Engineer: The site on this target, the Pathogenicity locus protein from Burkholderiales, mixes greasy side chains with charged ones and exposed backbone. How does a small helical binder cover the greasy parts while satisfying the polar ones?

The target sequence is MPDLMSHASSTASPRFADAERRHLLKTPGLGPIVIERLEAAGISSMATLHRLGVETVVCALCTPGTNLAWRNRRNALQQALTSYLHRSGA

The starting binder is QSAEISSEEKKIIIKILKKMAKSMIKRFKDKGDEKNAKLAEIYLKKLEKMEKSGEGSTEAIENLISPLRLMIWRLEQLQ

Analyst: Every structure and binding effect here is computed, not measured. At the start, the binder's first helix lays Ile16 against target Gly42, Ile43 and Leu52, and Met20 against Ala60. Its third helix runs along target Leu52 to Pro64, while binder Glu9 and Glu62 form salt bridges with target Arg51.

Engineer: Is the variant with I5Q, E9Q and E76V an improvement over the start?

Analyst: No, it's a predicted step backward. Originally, binder Ile5 and Glu9 meet target Arg51, and Glu76 rests on target Pro64. The variant has no reliable pose. Losing both a greasy contact and a charge at Arg51 may hurt, but the swaps can't be separated.

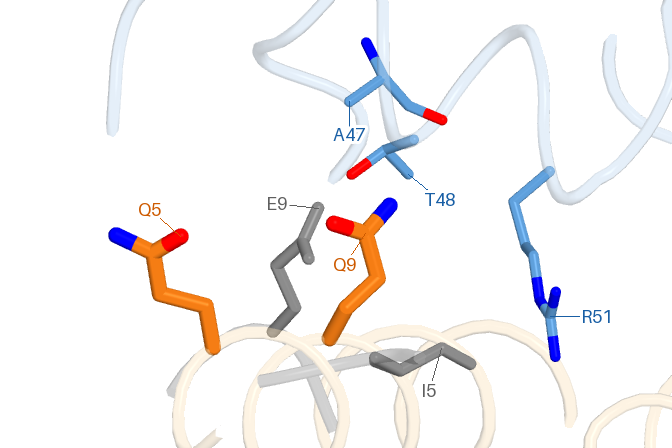
E9Q and I5Q near target Thr48 and Arg51, with old side chains gray, new ones orange and target residues blue. Only one of the repeated predictions is pictured each time, with dashes for its possible hydrogen bonds; the text goes by what most predictions agree on, which may be fewer bonds.

Engineer: How does I5G alone change affinity?

Analyst: The prediction leaves it about unchanged, so the start stays. Glycine, in the binder's opening loop, only grazes target Arg51. The pose shifts: binder Ile13 and Leu17 reach target Leu52, and Ile12 replaces Ile16 against Gly42, which may compensate.

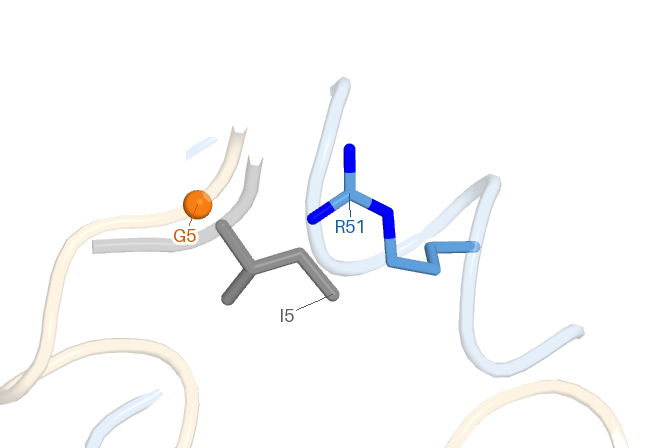
I5G beside target Arg51, with the old binder laid onto the new pose.

Engineer: Do R69F and E76F together improve or worsen binding?

Analyst: They worsen it in the model. On the third helix, binder Arg69 pairs with target Glu55 and leans on Thr56, while Glu76 meets Pro64. With two phenylalanines, no dependable pose emerges. A ring can't replace a salt bridge, though either swap could be responsible.

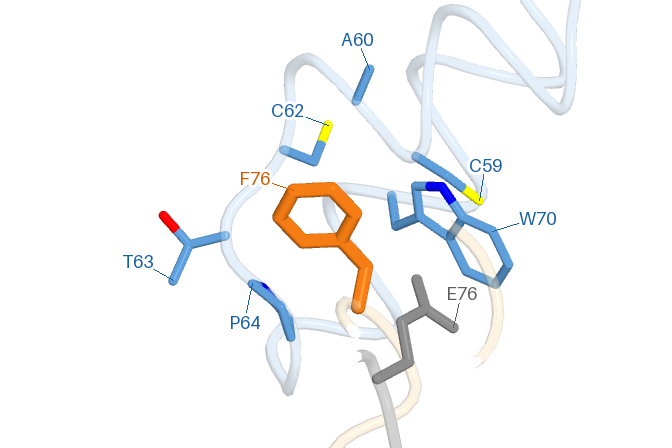
E76F near target Pro64 and Trp70, with the variant laid onto the earlier pose.

Engineer: Is combining E9S, I13F, I16P and R69K an improvement?

Analyst: No, it's a large predicted step backward, with no trustworthy pose. The original binder residues touch target Arg51, the patch around Ile43, and Glu55. Proline at 16 is a natural suspect, since it lacks the backbone hydrogen a helix needs, but it is one of four changes.

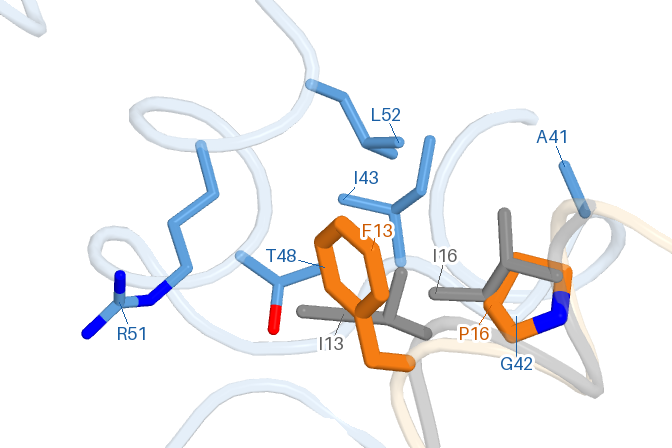
I16P and I13F near target Ile43, Arg51 and Leu52, with the variant laid onto the earlier pose.

Engineer: How do A3V, I65V and E76D change affinity?

Analyst: They probably leave it unchanged, by the prediction, and aren't kept. Binder Val3 retains the hydrogen bond to target Arg51, which uses backbone. The shorter Val65 loosens its hold on target Leu52, and Asp76 loses Pro64. The shifted pose may offset that, with binder Glu9 bonding to target Thr48 and Ile13 reaching Leu52.

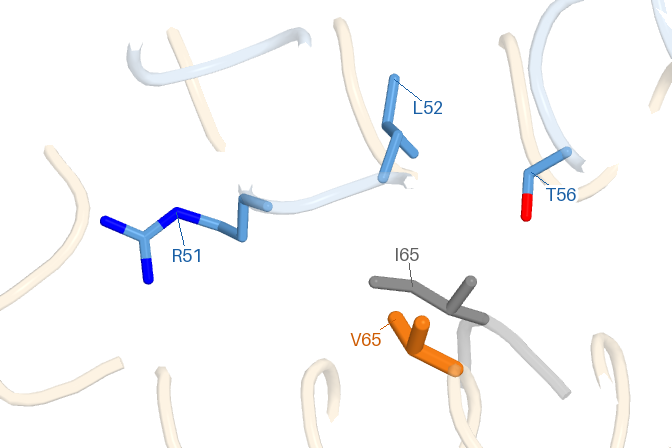
I65V beside target Arg51, Leu52 and Thr56.

Engineer: Can you tell me whether S23N improves or worsens binding?

Analyst: It improves predicted binding and gives the best design so far. Binder Ser23, on the first helix, has no stable contact, whereas asparagine hydrogen-bonds to the backbone of target Cys59. The longer amide apparently spans a gap that serine can't. The pose also shifts, but similar shifts bring no gain in earlier variants, which points to the new bond.

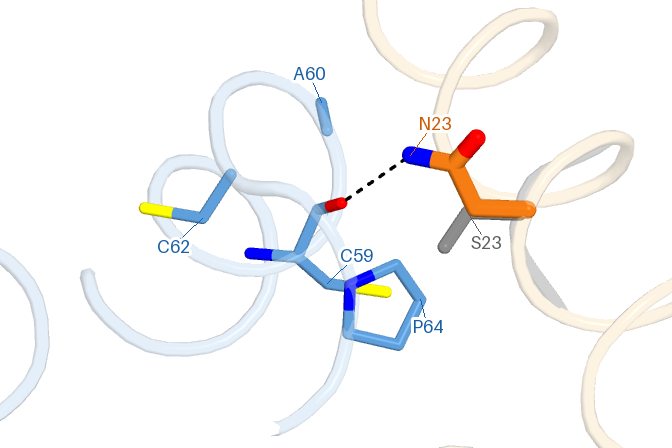
S23N near target Cys59 and Ala60, with the old binder laid onto the new pose.

Engineer: Is adding I16V and K26I an improvement over that design?

Analyst: Yes, a predicted improvement, and both carry forward. Binder Val16 keeps isoleucine's contacts with target Ile43 and Leu52. Lys26 has no lasting partner, but Ile26 sits on target Pro64, whose nonpolar ring suits a greasy neighbour. Binder Asn23 also reaches Pro64, and Arg27 bonds to the backbone of target Cys62. The gain plausibly comes from this loop, though neither swap appears alone.

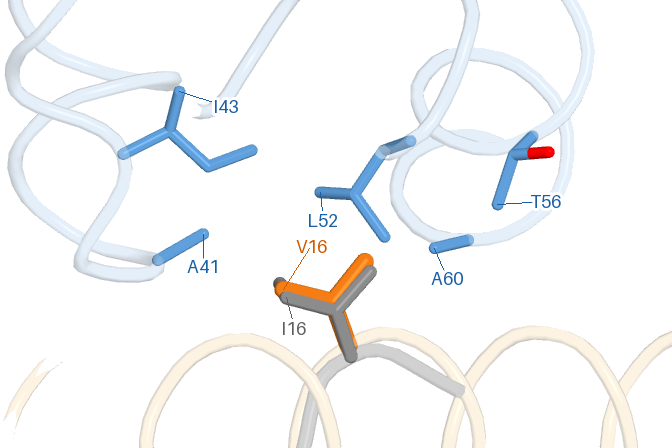
I16V beside target Ile43 and Leu52.

Engineer: How does D30R change affinity?

Analyst: Its predicted affinity is about the same, so it isn't adopted here. Binder Asp30 makes no steady contact, and arginine merely brushes target Pro64 and Gly65, neither of which offers a charge to pair with.

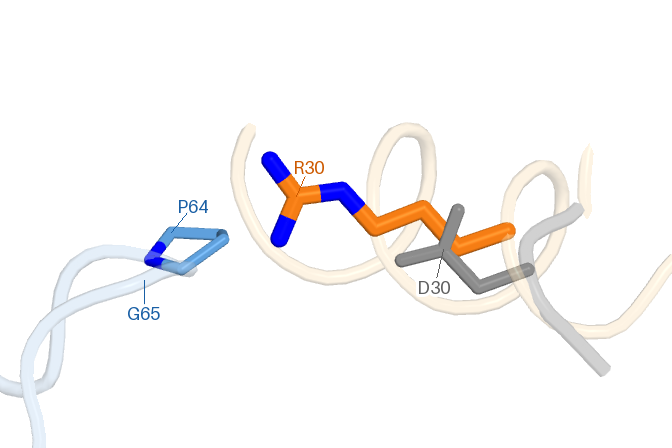
D30R near target Pro64 and Gly65.

Engineer: Does V16Y improve or worsen binding?

Analyst: It greatly worsens it in the prediction. Binder Val16 nestles against target Ile43 and Leu52, while the tyrosine variant finds no convincing pose. Since isoleucine and valine both fit, the likely explanation is too little room for a large ring with a hydroxyl.

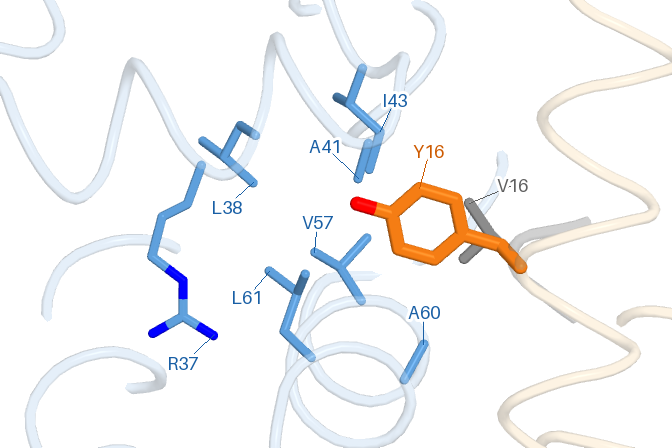
V16Y near target Ala41, Ile43 and Ala60.

Engineer: Is the S2N, R27M and E76A variant an improvement over the best design so far?

Analyst: No, the model makes it a step backward. Binder Asn2 loses serine's faint touch on target Arg51. Met27 stays on Pro64 but can't make arginine's hydrogen bond to the Cys62 backbone. Ala76 meets target Trp70, giving up the salt bridge that Glu76 has by now formed with target Arg74. Those polar losses may outweigh a new bond from binder Arg69 to the target's Leu52 backbone.

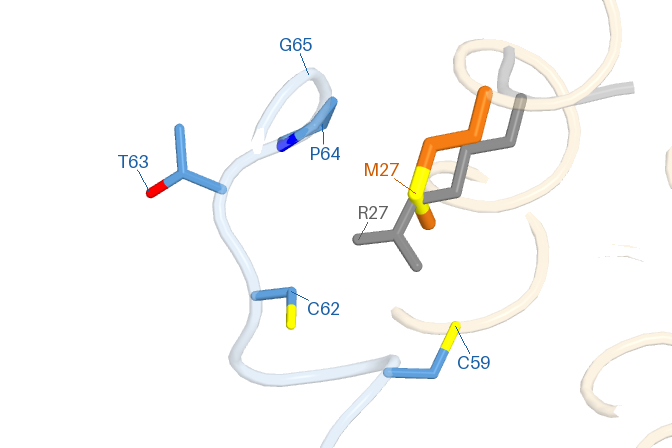
R27M beside target Cys62 and Pro64.

Engineer: How do I12V, L17I, M20Y and I72Q change affinity?

Analyst: They probably lower it, according to the model. Binder Val12 adds target Ile43 to its Gly42 contact, and Tyr20 keeps methionine's partners, Thr56, Cys59 and Ala60. However, Ile17 loses target Leu52, polar Gln72 only skims Glu55 and Cys59, and the salt bridge to target Arg74 goes. Thinner packing is a reasonable explanation, without any one swap being singled out.

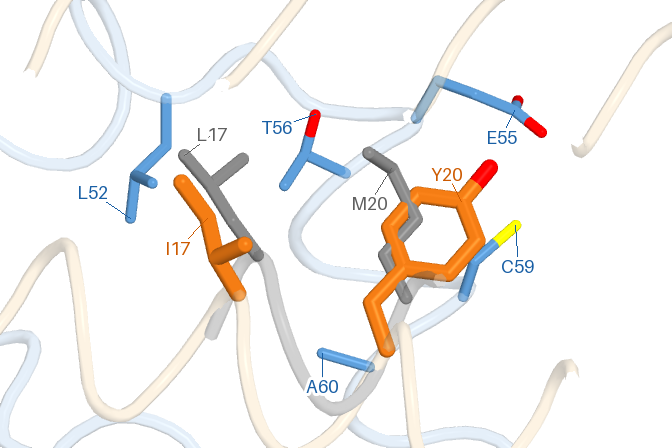
M20Y and L17I near target Leu52, Thr56, Cys59 and Ala60.

Engineer: Do I12R, K19M and E62D improve or worsen binding?

Analyst: They improve it in the prediction, making this the best design so far. Binder Arg12 keeps target Gly42 and, being longer, also reaches Pro14. Met19 rests on target Ala60 as lysine did, but without the charge. Asp62 preserves the salt bridge to target Arg51, although binder Glu9 loses its own. Binder Ile13 moves from target Leu52 to Thr48, and Ile72 gains Thr56. Wider nonpolar contact may help, but the credit is shared.

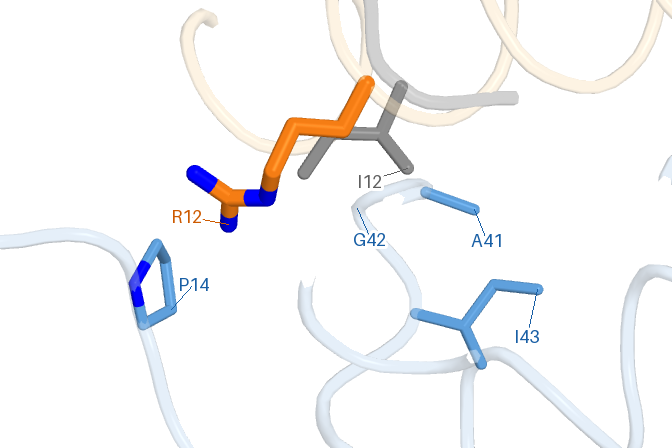
I12R beside target Pro14 and Gly42.

Engineer: Is adding I5L, D30R, K52A and I72L an improvement?

Analyst: Yes, the model shows an improvement, and all four carry forward. Binder Leu5 lies on target Arg51 as isoleucine did, and Leu72 keeps Glu55 and Cys59 but drops Thr56. Arg30 again just brushes the target, and binder position 52 stays off the interface. Binder Glu9 also loses its bond to target Thr48, so the contacts don't explain the gain. Leucine and alanine favor helices, which might contribute.

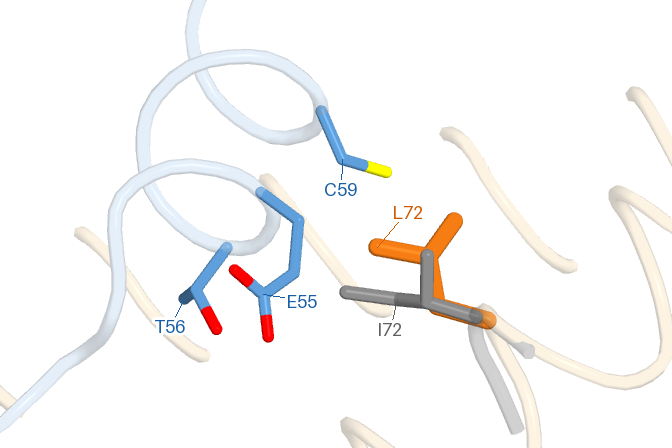
I72L beside target Glu55, Thr56 and Cys59.

Engineer: How does M20R change affinity?

Analyst: The prediction lowers it sharply. Binder Met20 covers target Thr56, Cys59 and Ala60, while arginine keeps only the first two. One helical turn away, binder Asn23 loses the hydrogen bonds it now makes to the backbone of both Cys59 and Ala60. Binder Ile65 gains target Leu52, evidently too little to compensate. A charge on this largely nonpolar patch probably disturbs both the packing and the neighbouring bonds.

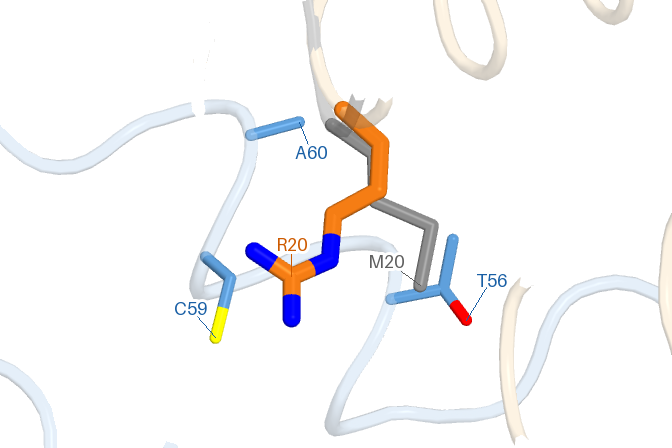
M20R beside target Thr56, Cys59 and Ala60.

Engineer: Do S53T and S57T improve or worsen binding?

Analyst: Neither; they look neutral in the model and aren't kept. These binder positions, on the second helix and the following loop, have no steady target contact before or after, so the extra methyl groups presumably have nothing there to cover.

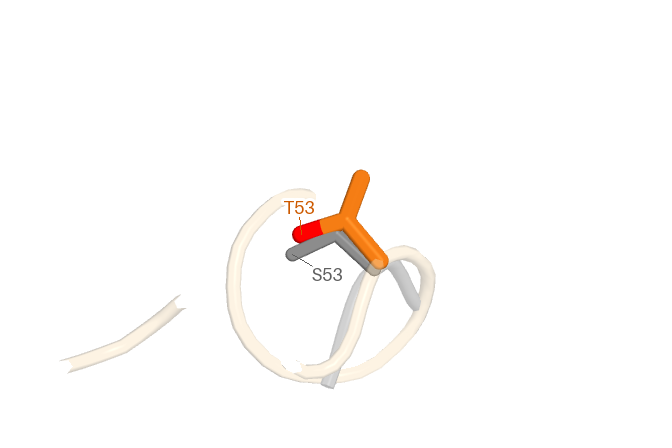
S53T, with no target residue close enough to be drawn.

Engineer: Is the S2L and M24L variant an improvement?

Analyst: No, it's predicted to be on par, and isn't kept. Binder Leu2 and Leu24 turn glancing contacts with target Arg51 and Cys59, respectively, into firmer packing. But binder Arg69 loses its salt bridge with target Glu55, and binder Glu76 comes close to that same negative charge. The effects may cancel.

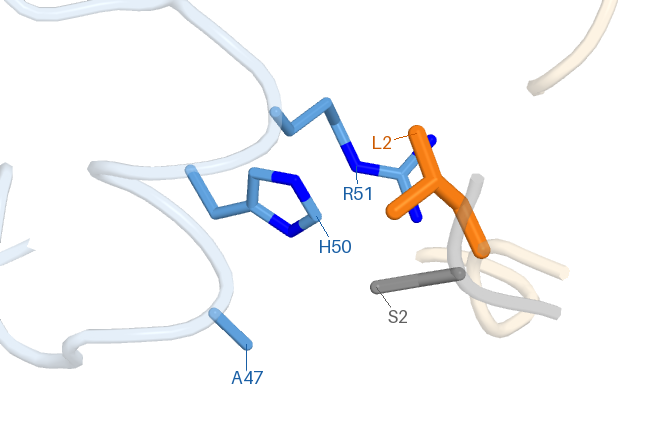
S2L near target His50 and Arg51.

Engineer: Which design is best overall, then?

Analyst: The one carrying I5L, I12R, I16V, K19M, S23N, K26I, D30R, K52A, E62D and I72L. Its predicted binding is far better than the start's, and its modelled interface is confident.

Its sequence is QSAELSSEEKKRIIKVLKMMAKNMIIRFKRKGDEKNAKLAEIYLKKLEKMEASGEGSTEAIDNLISPLRLMLWRLEQLQ

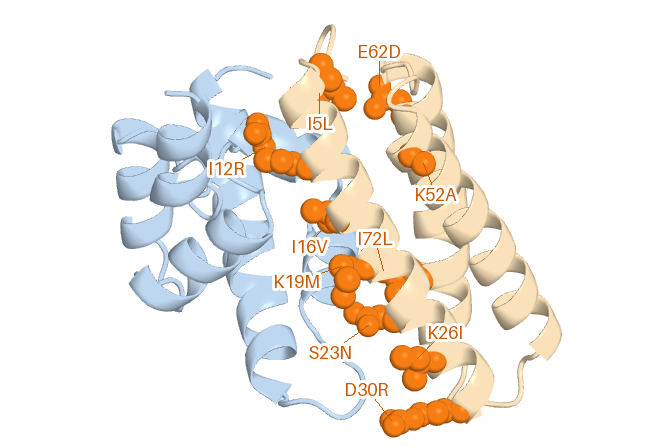
The whole final complex, with the target pale blue, the binder pale orange and side chains that differ from the start as orange spheres.

Engineer: What does this target want from a binder?

Analyst: The predictions favor a nonpolar face on the binder's first helix: compact Val16 against target Ile43 and Leu52, Leu17 on Leu52, and Met20 across Thr56, Cys59 and Ala60. Beside it, they favor an amide at 23 that reaches the backbone of target Cys59 and Ala60. The single swaps at 16, 20 and 23 give the clearest evidence.

Support from grouped swaps is less certain. It favors binder Ile26 and Arg27 at target Pro64, Arg12 reaching Pro14, Met19 on Ala60 and Leu72 on Cys59. The best design also pairs binder Asp62 with target Arg51, and Arg69 with Glu55.

The predictions argue against a bulky ring at binder position 16, and probably proline too, and against a positive charge at 20. Giving up several polar contacts at once also looks risky, while small changes away from the interface seem to offer little.